# Minibinder design against a Chthonomonas LTD domain-containing protein

Target sequence: MLRIVEICPSTRGRGGYVVLQNCGLVSVNLKGWAICSEAYLQNDPERLAQEIYIFKADEAIQPYTRVVLLHGKGEDGWTDTIDGRKAYCAYWNSTTPIWKPGARIHLLHIQGSQKVPSNEVVAVSP

Starting binder sequence: MKTLEELKEEYQELFEEMDPNDQKSVVMNLGYGAASDPNASEATKIRDMEKKIRLAKKFLEERQ

A model of the two together, with the target as the first chain:
């Protein structure tokens, strides 16, 4: 099961990121997991379609492996970490990241027509 | 001595100034630190954040 384990908010819209981790004991396919704003969940999704990012990569995320979603442009893919492990890095190329300070950010698993919540964090608080 | 909240704000500001490739490198080069462990002590979280800040500053200096 993927969970949000770290967030770095953005005040100027040029940075920020969300870190996910597979906190379970079984590998998880990244495809269909999504990061969204609180407003997206509480309102008409079509009106707020730009406030959700859906992972499209068909990649197996092993137990304890991390996924990082960065703001900006870049090439999605696996990257080595300093401790000899790998993490999957993805980019959300939007004009304004949803993770402003104080924002509540949600992780969902989209399965067909269902949006299954996993967890949420506030972008500012420790 | 800075609080954990002050360190997080400092890191956030430094991170936004960095080149995108360095942003990726900072996040990947810190490994799976204790800051994401809800059971980690505040002192451990502070030390991890200070490490992130030092690395961010190093990348910014190397670009200048």
């Amino acid at each position: 099961m993927l969970r949000i384990v770290e967030i770095c908010p953005s005040t100027r819209g040029r940075g920020g990121y969300v870190v996910l981790q597979n906190c379970g004991l079984v590998s998880v396919n990244l495809k269909g997991w999504a990061i969204c704003s609180e407003a997206y969940l509480q309102n008409d999704p079509e009106r707020l379609a730009q406030e959700i990012y859906i992972f499209k990569a068909d990649e197996a995320i092993q137990p304890y492996t991390r996924v990082v979603l960065l703001h900006g442009k870049g090439e999605d893919g696996w990257t080595d970490t300093i401790d000899g492990r790998k993490a999957y890095c993805a980019y959300w190329n939007s004009t304004t990241p949803i993770w402003k300070p104080g924002a509540r950010i949600h992780l969902l698993h989209i399965q067909g027509s269902q949006k299954v919540p996993s967890n949420e964090v506030v972008a500012v608080s420790p | 001595m800075k609080t954990l909240e002050e360190l997080k704000e400092e890191y956030q500001e430094l991170f936004e100034e960095m080149d995108p490739n360095d942003q990726k490198s900072v996040v990947m080069n810190l490994g799976y630190g204790a800051a994401s462990d809800p059971n980690a002590s505040e002192a451990t979280k502070i030390r991890d954040m200070e490490k992130k800040i030092r690395l961010a500053k190093k990348f910014l200096e190397e670009r200048q």

All structures and outcomes here were computed, and none was tested in the laboratory.

## 1. Positions 8 and 15

Changing K to M at position 8 and F to N at position 15, both in the binder's first helix, gave a poorer predicted binder. K8 had rested against target P126, whereas M8 found no lasting partner. F15 had covered target G15, G16 and Y17; N15 instead touched target C8 and hydrogen-bonded to the G16 backbone. Either mutation could have been responsible. The starting design remained the parent sequence, which was replaced only when a mutant improved on it.

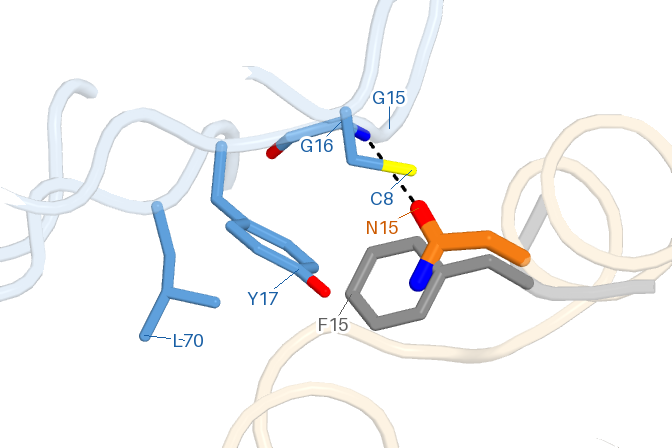
F to N at position 15 near target C8, G15, G16 and Y17, with the old side chain gray, the new one orange and target residues blue. Here and below, any dashes link polar atoms that lie close in one sampled model; the description keeps to bonds found in a majority of the models.

## 2. Positions 15 and 16

With F to Y at position 15 and E to K at position 16, the mutant was expected to be a weaker binder. Y15 kept only the contact with target Y17. E16, also in helix 1, had hydrogen-bonded along the target loop from S10 to R14 and formed a salt bridge with R12, but K16 merely lay against target T11. Reversing the charge beside an arginine was a plausible cause, although the mutations were not separated.

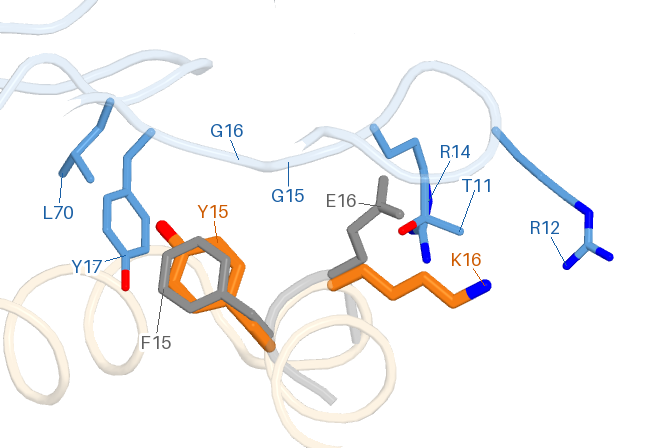
F to Y at position 15 and E to K at position 16, with target T11, R12, R14 and Y17.

## 3. Position 15

On its own, F to A at position 15 made binding less likely, by the model. Alanine only grazed target C8, leaving the ring's contacts with target G15, G16 and Y17 unreplaced. Binder E16 also lost its bonds to the backbone of target G13 and R14, suggesting that the ring helped seat this part of the helix.

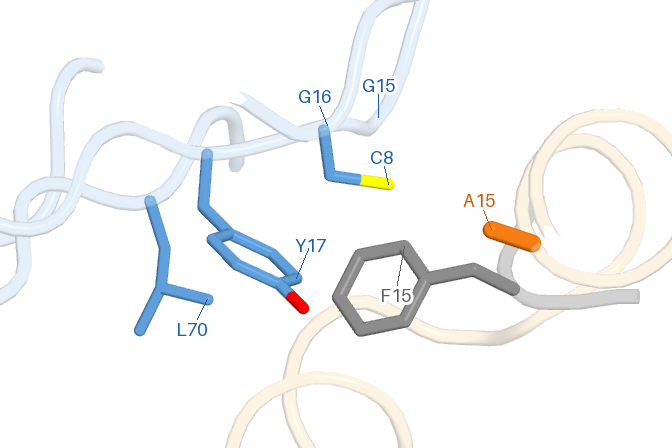
F to A at position 15, with target C8, G15, G16 and Y17.

## 4. Position 24

The mutation K to M at position 24, in helix 2, was expected to hurt badly. K24 had lain across target L70, T79 and C89 and hydrogen-bonded to T79. Methionine offers a similar reach without the charged tip, which may have mattered, but the mutant could not be placed reliably on the target, so the cause stayed uncertain.

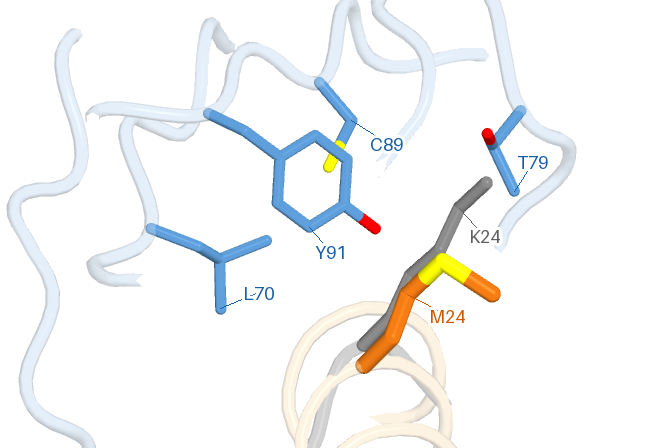
K to M at position 24, with target L70, T79, C89 and Y91.

## 5. Positions 12 and 36

Combining Q to W at position 12 with S to Q at position 36 left predicted binding about the same. In helix 1, W12 kept the contacts with target C8 and P9 and reached S125 and P126, but gave up the hydrogen bond to T11. In the binder's loop, Q36 touched target E6, where S36 had touched V5 and bonded to R66. Gains and losses may have cancelled, and neither mutation was kept.

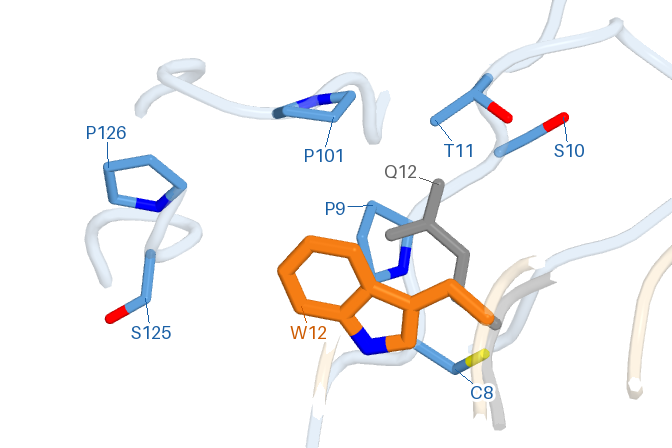
Q to W at position 12, with target C8, P9, T11, S125 and P126.

## 6. Position 23

A much poorer predicted binder resulted from Q to Y at position 23. Q23, in helix 2, had hydrogen-bonded to the backbone of target R14. The mutant had no dependable binding geometry, and a rigid ring may have been unable to stand in for the flexible amide.

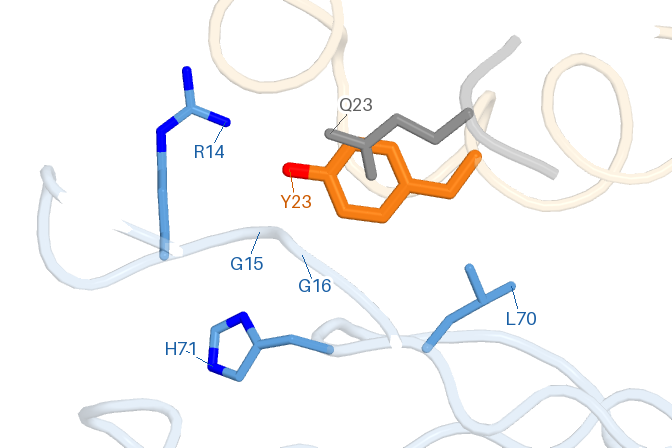
Q to Y at position 23, with target R14, G15, G16 and L70.

## 7. Position 16

After E to M at position 16, the design was far less likely to bind, by the model. M16 touched target T11 and R14 but replaced neither the glutamate's hydrogen bonds nor its salt bridge to target R12. Exposed backbone NH groups and hydroxyls suit a carboxylate, and a nonpolar side chain probably left them unsatisfied.

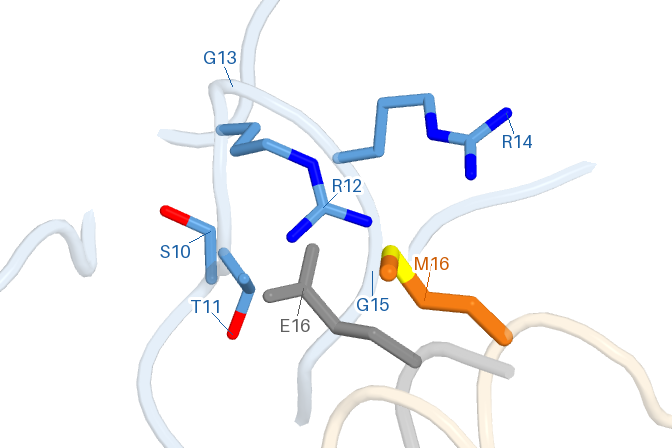
E to M at position 16, with the target loop from S10 to G15.

## 8. Position 24

The mutant with K to Y at position 24 was expected to be a weaker binder. Y24 still touched target T79 and C89 and hydrogen-bonded to T79, but missed L70, and binder M28 lost contact with target A87. A hydrogen bond here was evidently not enough. Since methionine had also fared poorly, lysine's combination of flexibility and charge may have suited the site.

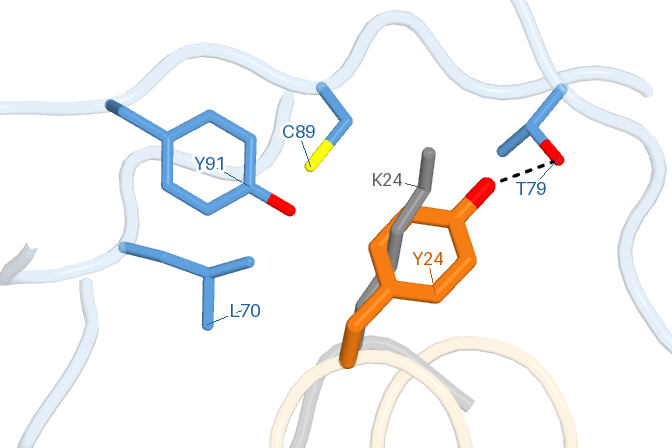
K to Y at position 24, with target L70, T79, C89 and Y91.

## 9. Positions 15 and 32

Together, F to W at position 15 and Y to L at position 32 were expected to hurt severely. No trustworthy complex emerged. F15 had covered target G15 to Y17, while Y32, in the binder's loop, had lain against target R66 and R85 and bonded to the backbone of R66 and K86. Extra bulk at the first position, loss of the tyrosine at the second, or both could have been to blame.

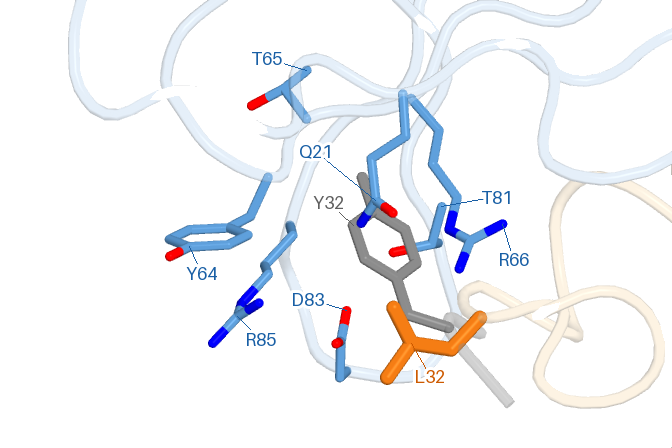
Y to L at position 32, with target T65, R66, T81 and R85.

## 10. Position 16

Replacing E with Q at position 16 produced a poorer predicted binder. Glutamine has nearly the same shape but no charge, and it retained only a hydrogen bond to target T11. The loss was smaller than with methionine, suggesting that polarity helped but that the full network with target S10 to R14 needed the carboxylate.

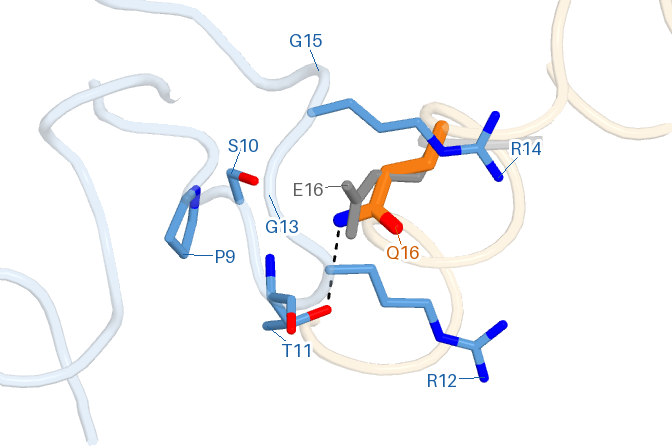
E to Q at position 16, with target S10, T11, R12, G13 and R14.

## 11. Position 23

By the model, Q to L at position 23 made binding much less likely. As with tyrosine, no convincing placement on the target was found. Leucine's side chain cannot hydrogen-bond to the backbone of target R14, and the two mutants together pointed to a need for the amide's particular reach and polarity.

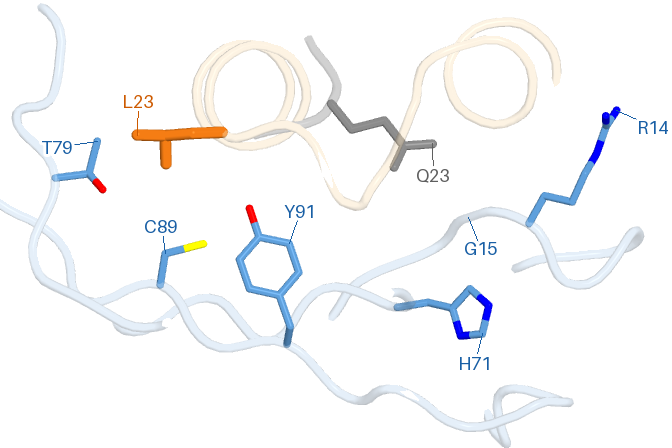
Q to L at position 23, with the mutant superimposed on the parent's pose near target R14, G15 and H71.

## 12. Position 28

With M to Y at position 28, the design was expected to be a far weaker binder. M28, in helix 2, had nestled against target V68, T79, A87 and C89, with a backbone hydrogen bond to I82. The mutant's position on the target was unresolved. A flexible methionine can mould itself to such a surface, whereas a broad ring may not have fitted.

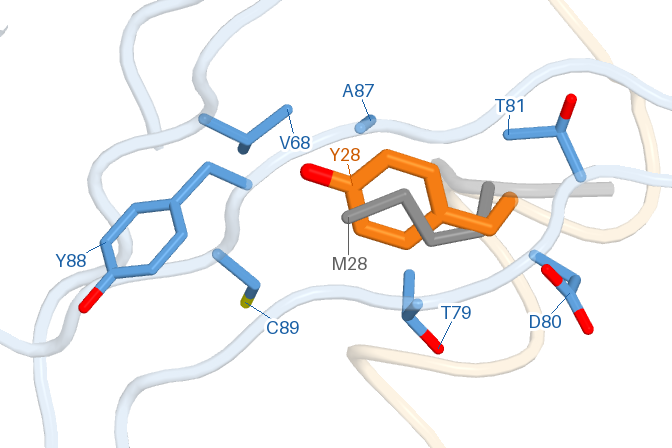
M to Y at position 28, with target V68, T79, T81, A87 and C89.

## 13. Position 13

The change from E to N at position 13, in helix 1, was expected to hurt. E13 had bonded to target R12 through its own backbone, while N13 made no persistent contact. Binder E16 also lost its bonds to the backbone of target G13 and R14. The effect may have been indirect, since asparagine favors helices less than glutamate and removes a negative charge near the target's arginines.

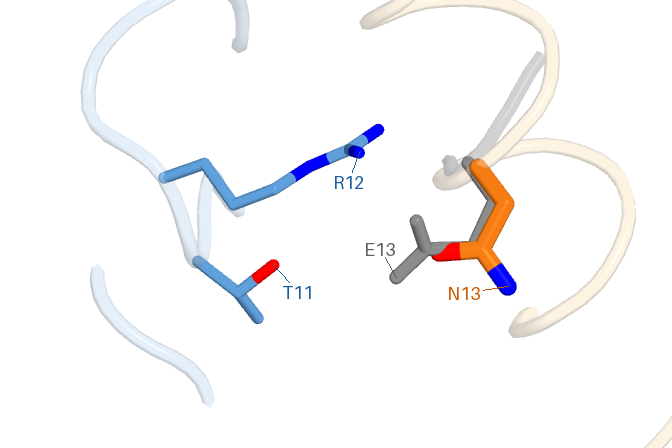
E to N at position 13, with target T11 and R12.

## 14. Position 11

Changing Y to V at position 11 gave a much poorer predicted binder. Y11 had extended from helix 1 to touch target C8 and Y17 and hydrogen-bond to Y17. Valine lacks both the reach and the hydroxyl, a likely explanation, though the modelled complex was too uncertain to interpret.

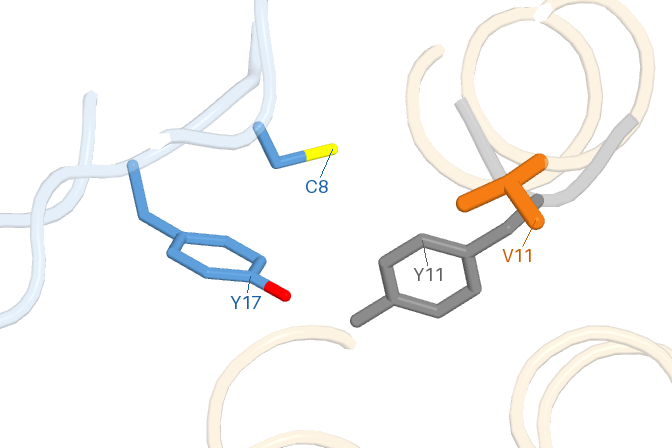
Y to V at position 11, with target C8 and Y17.

## 15. Positions 8 and 31

The mutant with K to R at position 8 and G to I at position 31 was expected to be a far stronger binder. R8 touched target V124 in place of P126. In the binder's loop, I31 kept glycine's backbone hydrogen bond to target R66 and added packing against V19, R66, V68, T81 and A87. Filling this largely nonpolar strand surface was the likelier source of the gain, though neither mutation was tried alone.

The improvement came even though binder K24 lost its bond to target T79 and binder M28 lost its contacts with target V68 and I82. This mutant became the parent sequence.

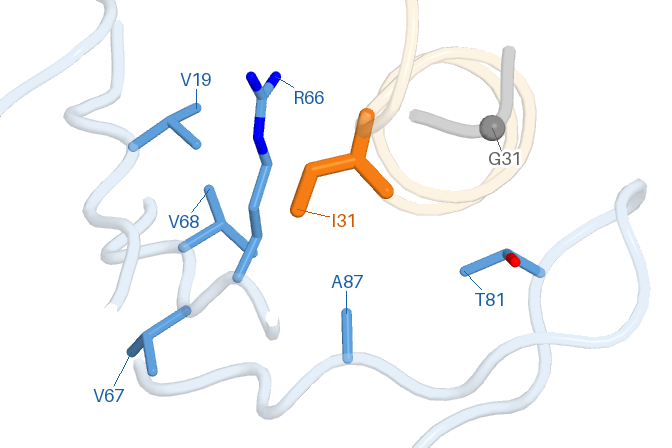
G to I at position 31, with the earlier binder superimposed on the mutant's pose near target V19, R66, V68, T81 and A87.

## 16. Position 32

Relative to the new parent sequence, Y to K at position 32 was expected to hurt greatly. Y32 had packed against target T65, R66, T81 and R85 and bonded to the backbone of R66 and K86. K32 only brushed target R66 and D83, and binder I31 lost contact with target V19. An aromatic ring can lie along arginine side chains, whereas lysine was probably repelled by them.

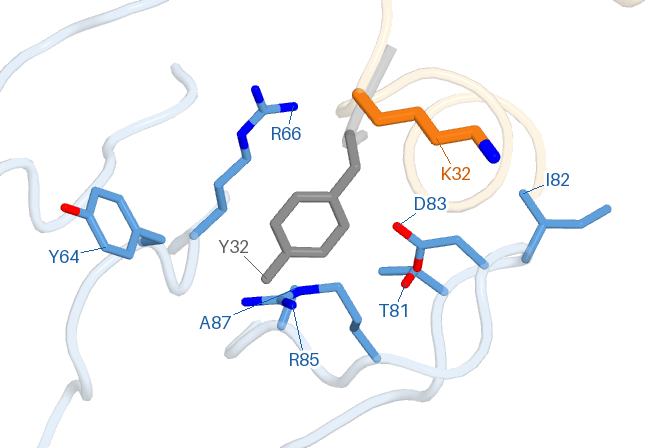
Y to K at position 32, with target R66, T81, D83 and R85.

## 17. Positions 17 and 23

Pairing E to F at position 17 with Q to M at position 23 made the design far less likely to bind, by the model. Binder E17, in helix 1, had only skimmed target R12, and F17 had no stable contact. M23 traded the hydrogen bond to the target R14 backbone for packing on G15 and L70. The result matched the earlier losses at position 23, although F17 may have contributed. The parent sequence was kept.

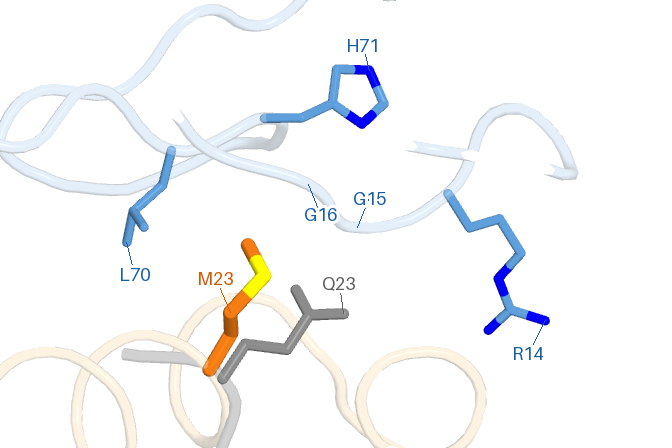
Q to M at position 23, with target R14, G15, G16 and L70.

## 18. Position 29

A better predicted binder came from N to R at position 29, in helix 2. Both side chains made only glancing contact with target I82, and binder F15 lost its contacts with target C8 and G16, so the contacts did not explain the gain. The mutation was carried forward.

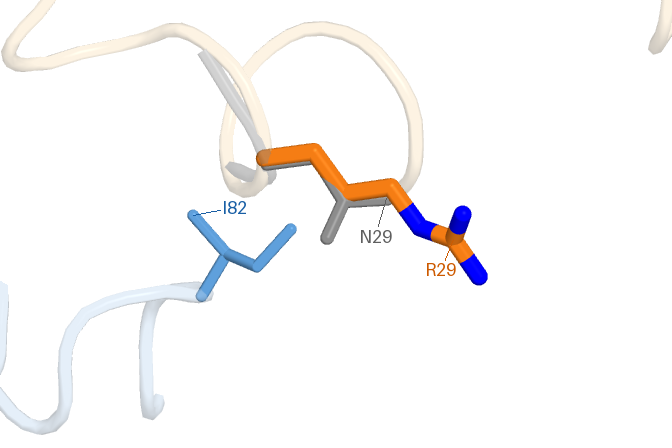
N to R at position 29, with target I82.

## Final design and what the predictions favored

The best design carried K to R at position 8, N to R at position 29 and G to I at position 31. It was a far better predicted binder than the starting design, with a confidently modelled interface.

Final binder sequence: MKTLEELREEYQELFEEMDPNDQKSVVMRLIYGAASDPNASEATKIRDMEKKIRLAKKFLEERQ

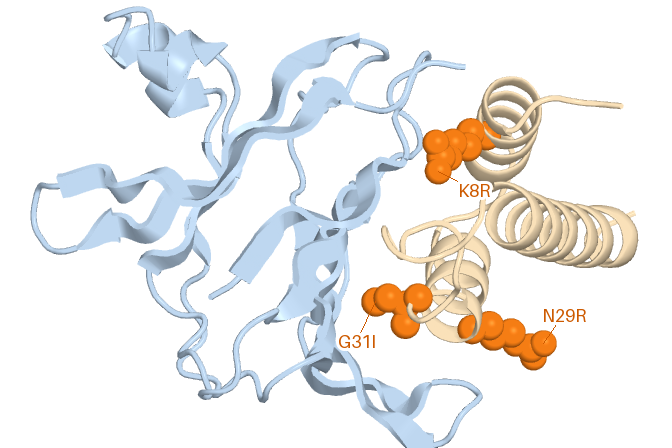
The final complex, with the target pale blue, the binder pale orange and the side chains that differ from the start as orange spheres.

Along the target loop from S10 to R14, the predictions favored polar partners: a carboxylate at binder position 16, glutamine at 23 and glutamate retained at 13. Beside target Y17 they favored aromatic side chains, with tyrosine at binder position 11 and phenylalanine at 15.

On the target's strands, they favored lysine at binder position 24, flexible methionine at 28 and tyrosine at 32 against target R66 and R85. Isoleucine at binder position 31 covered target V19, V68 and A87, though its predicted benefit was seen only together with arginine at 8. Arginine at 29 was favored for reasons that remained unclear.

The changes to avoid, by the model, were removing the charge at binder positions 16 or 24, shrinking the rings at 11 or 15, putting hydrophobic or aromatic residues at 23, introducing a broad ring at 28, and placing lysine at 32 among the target's arginines.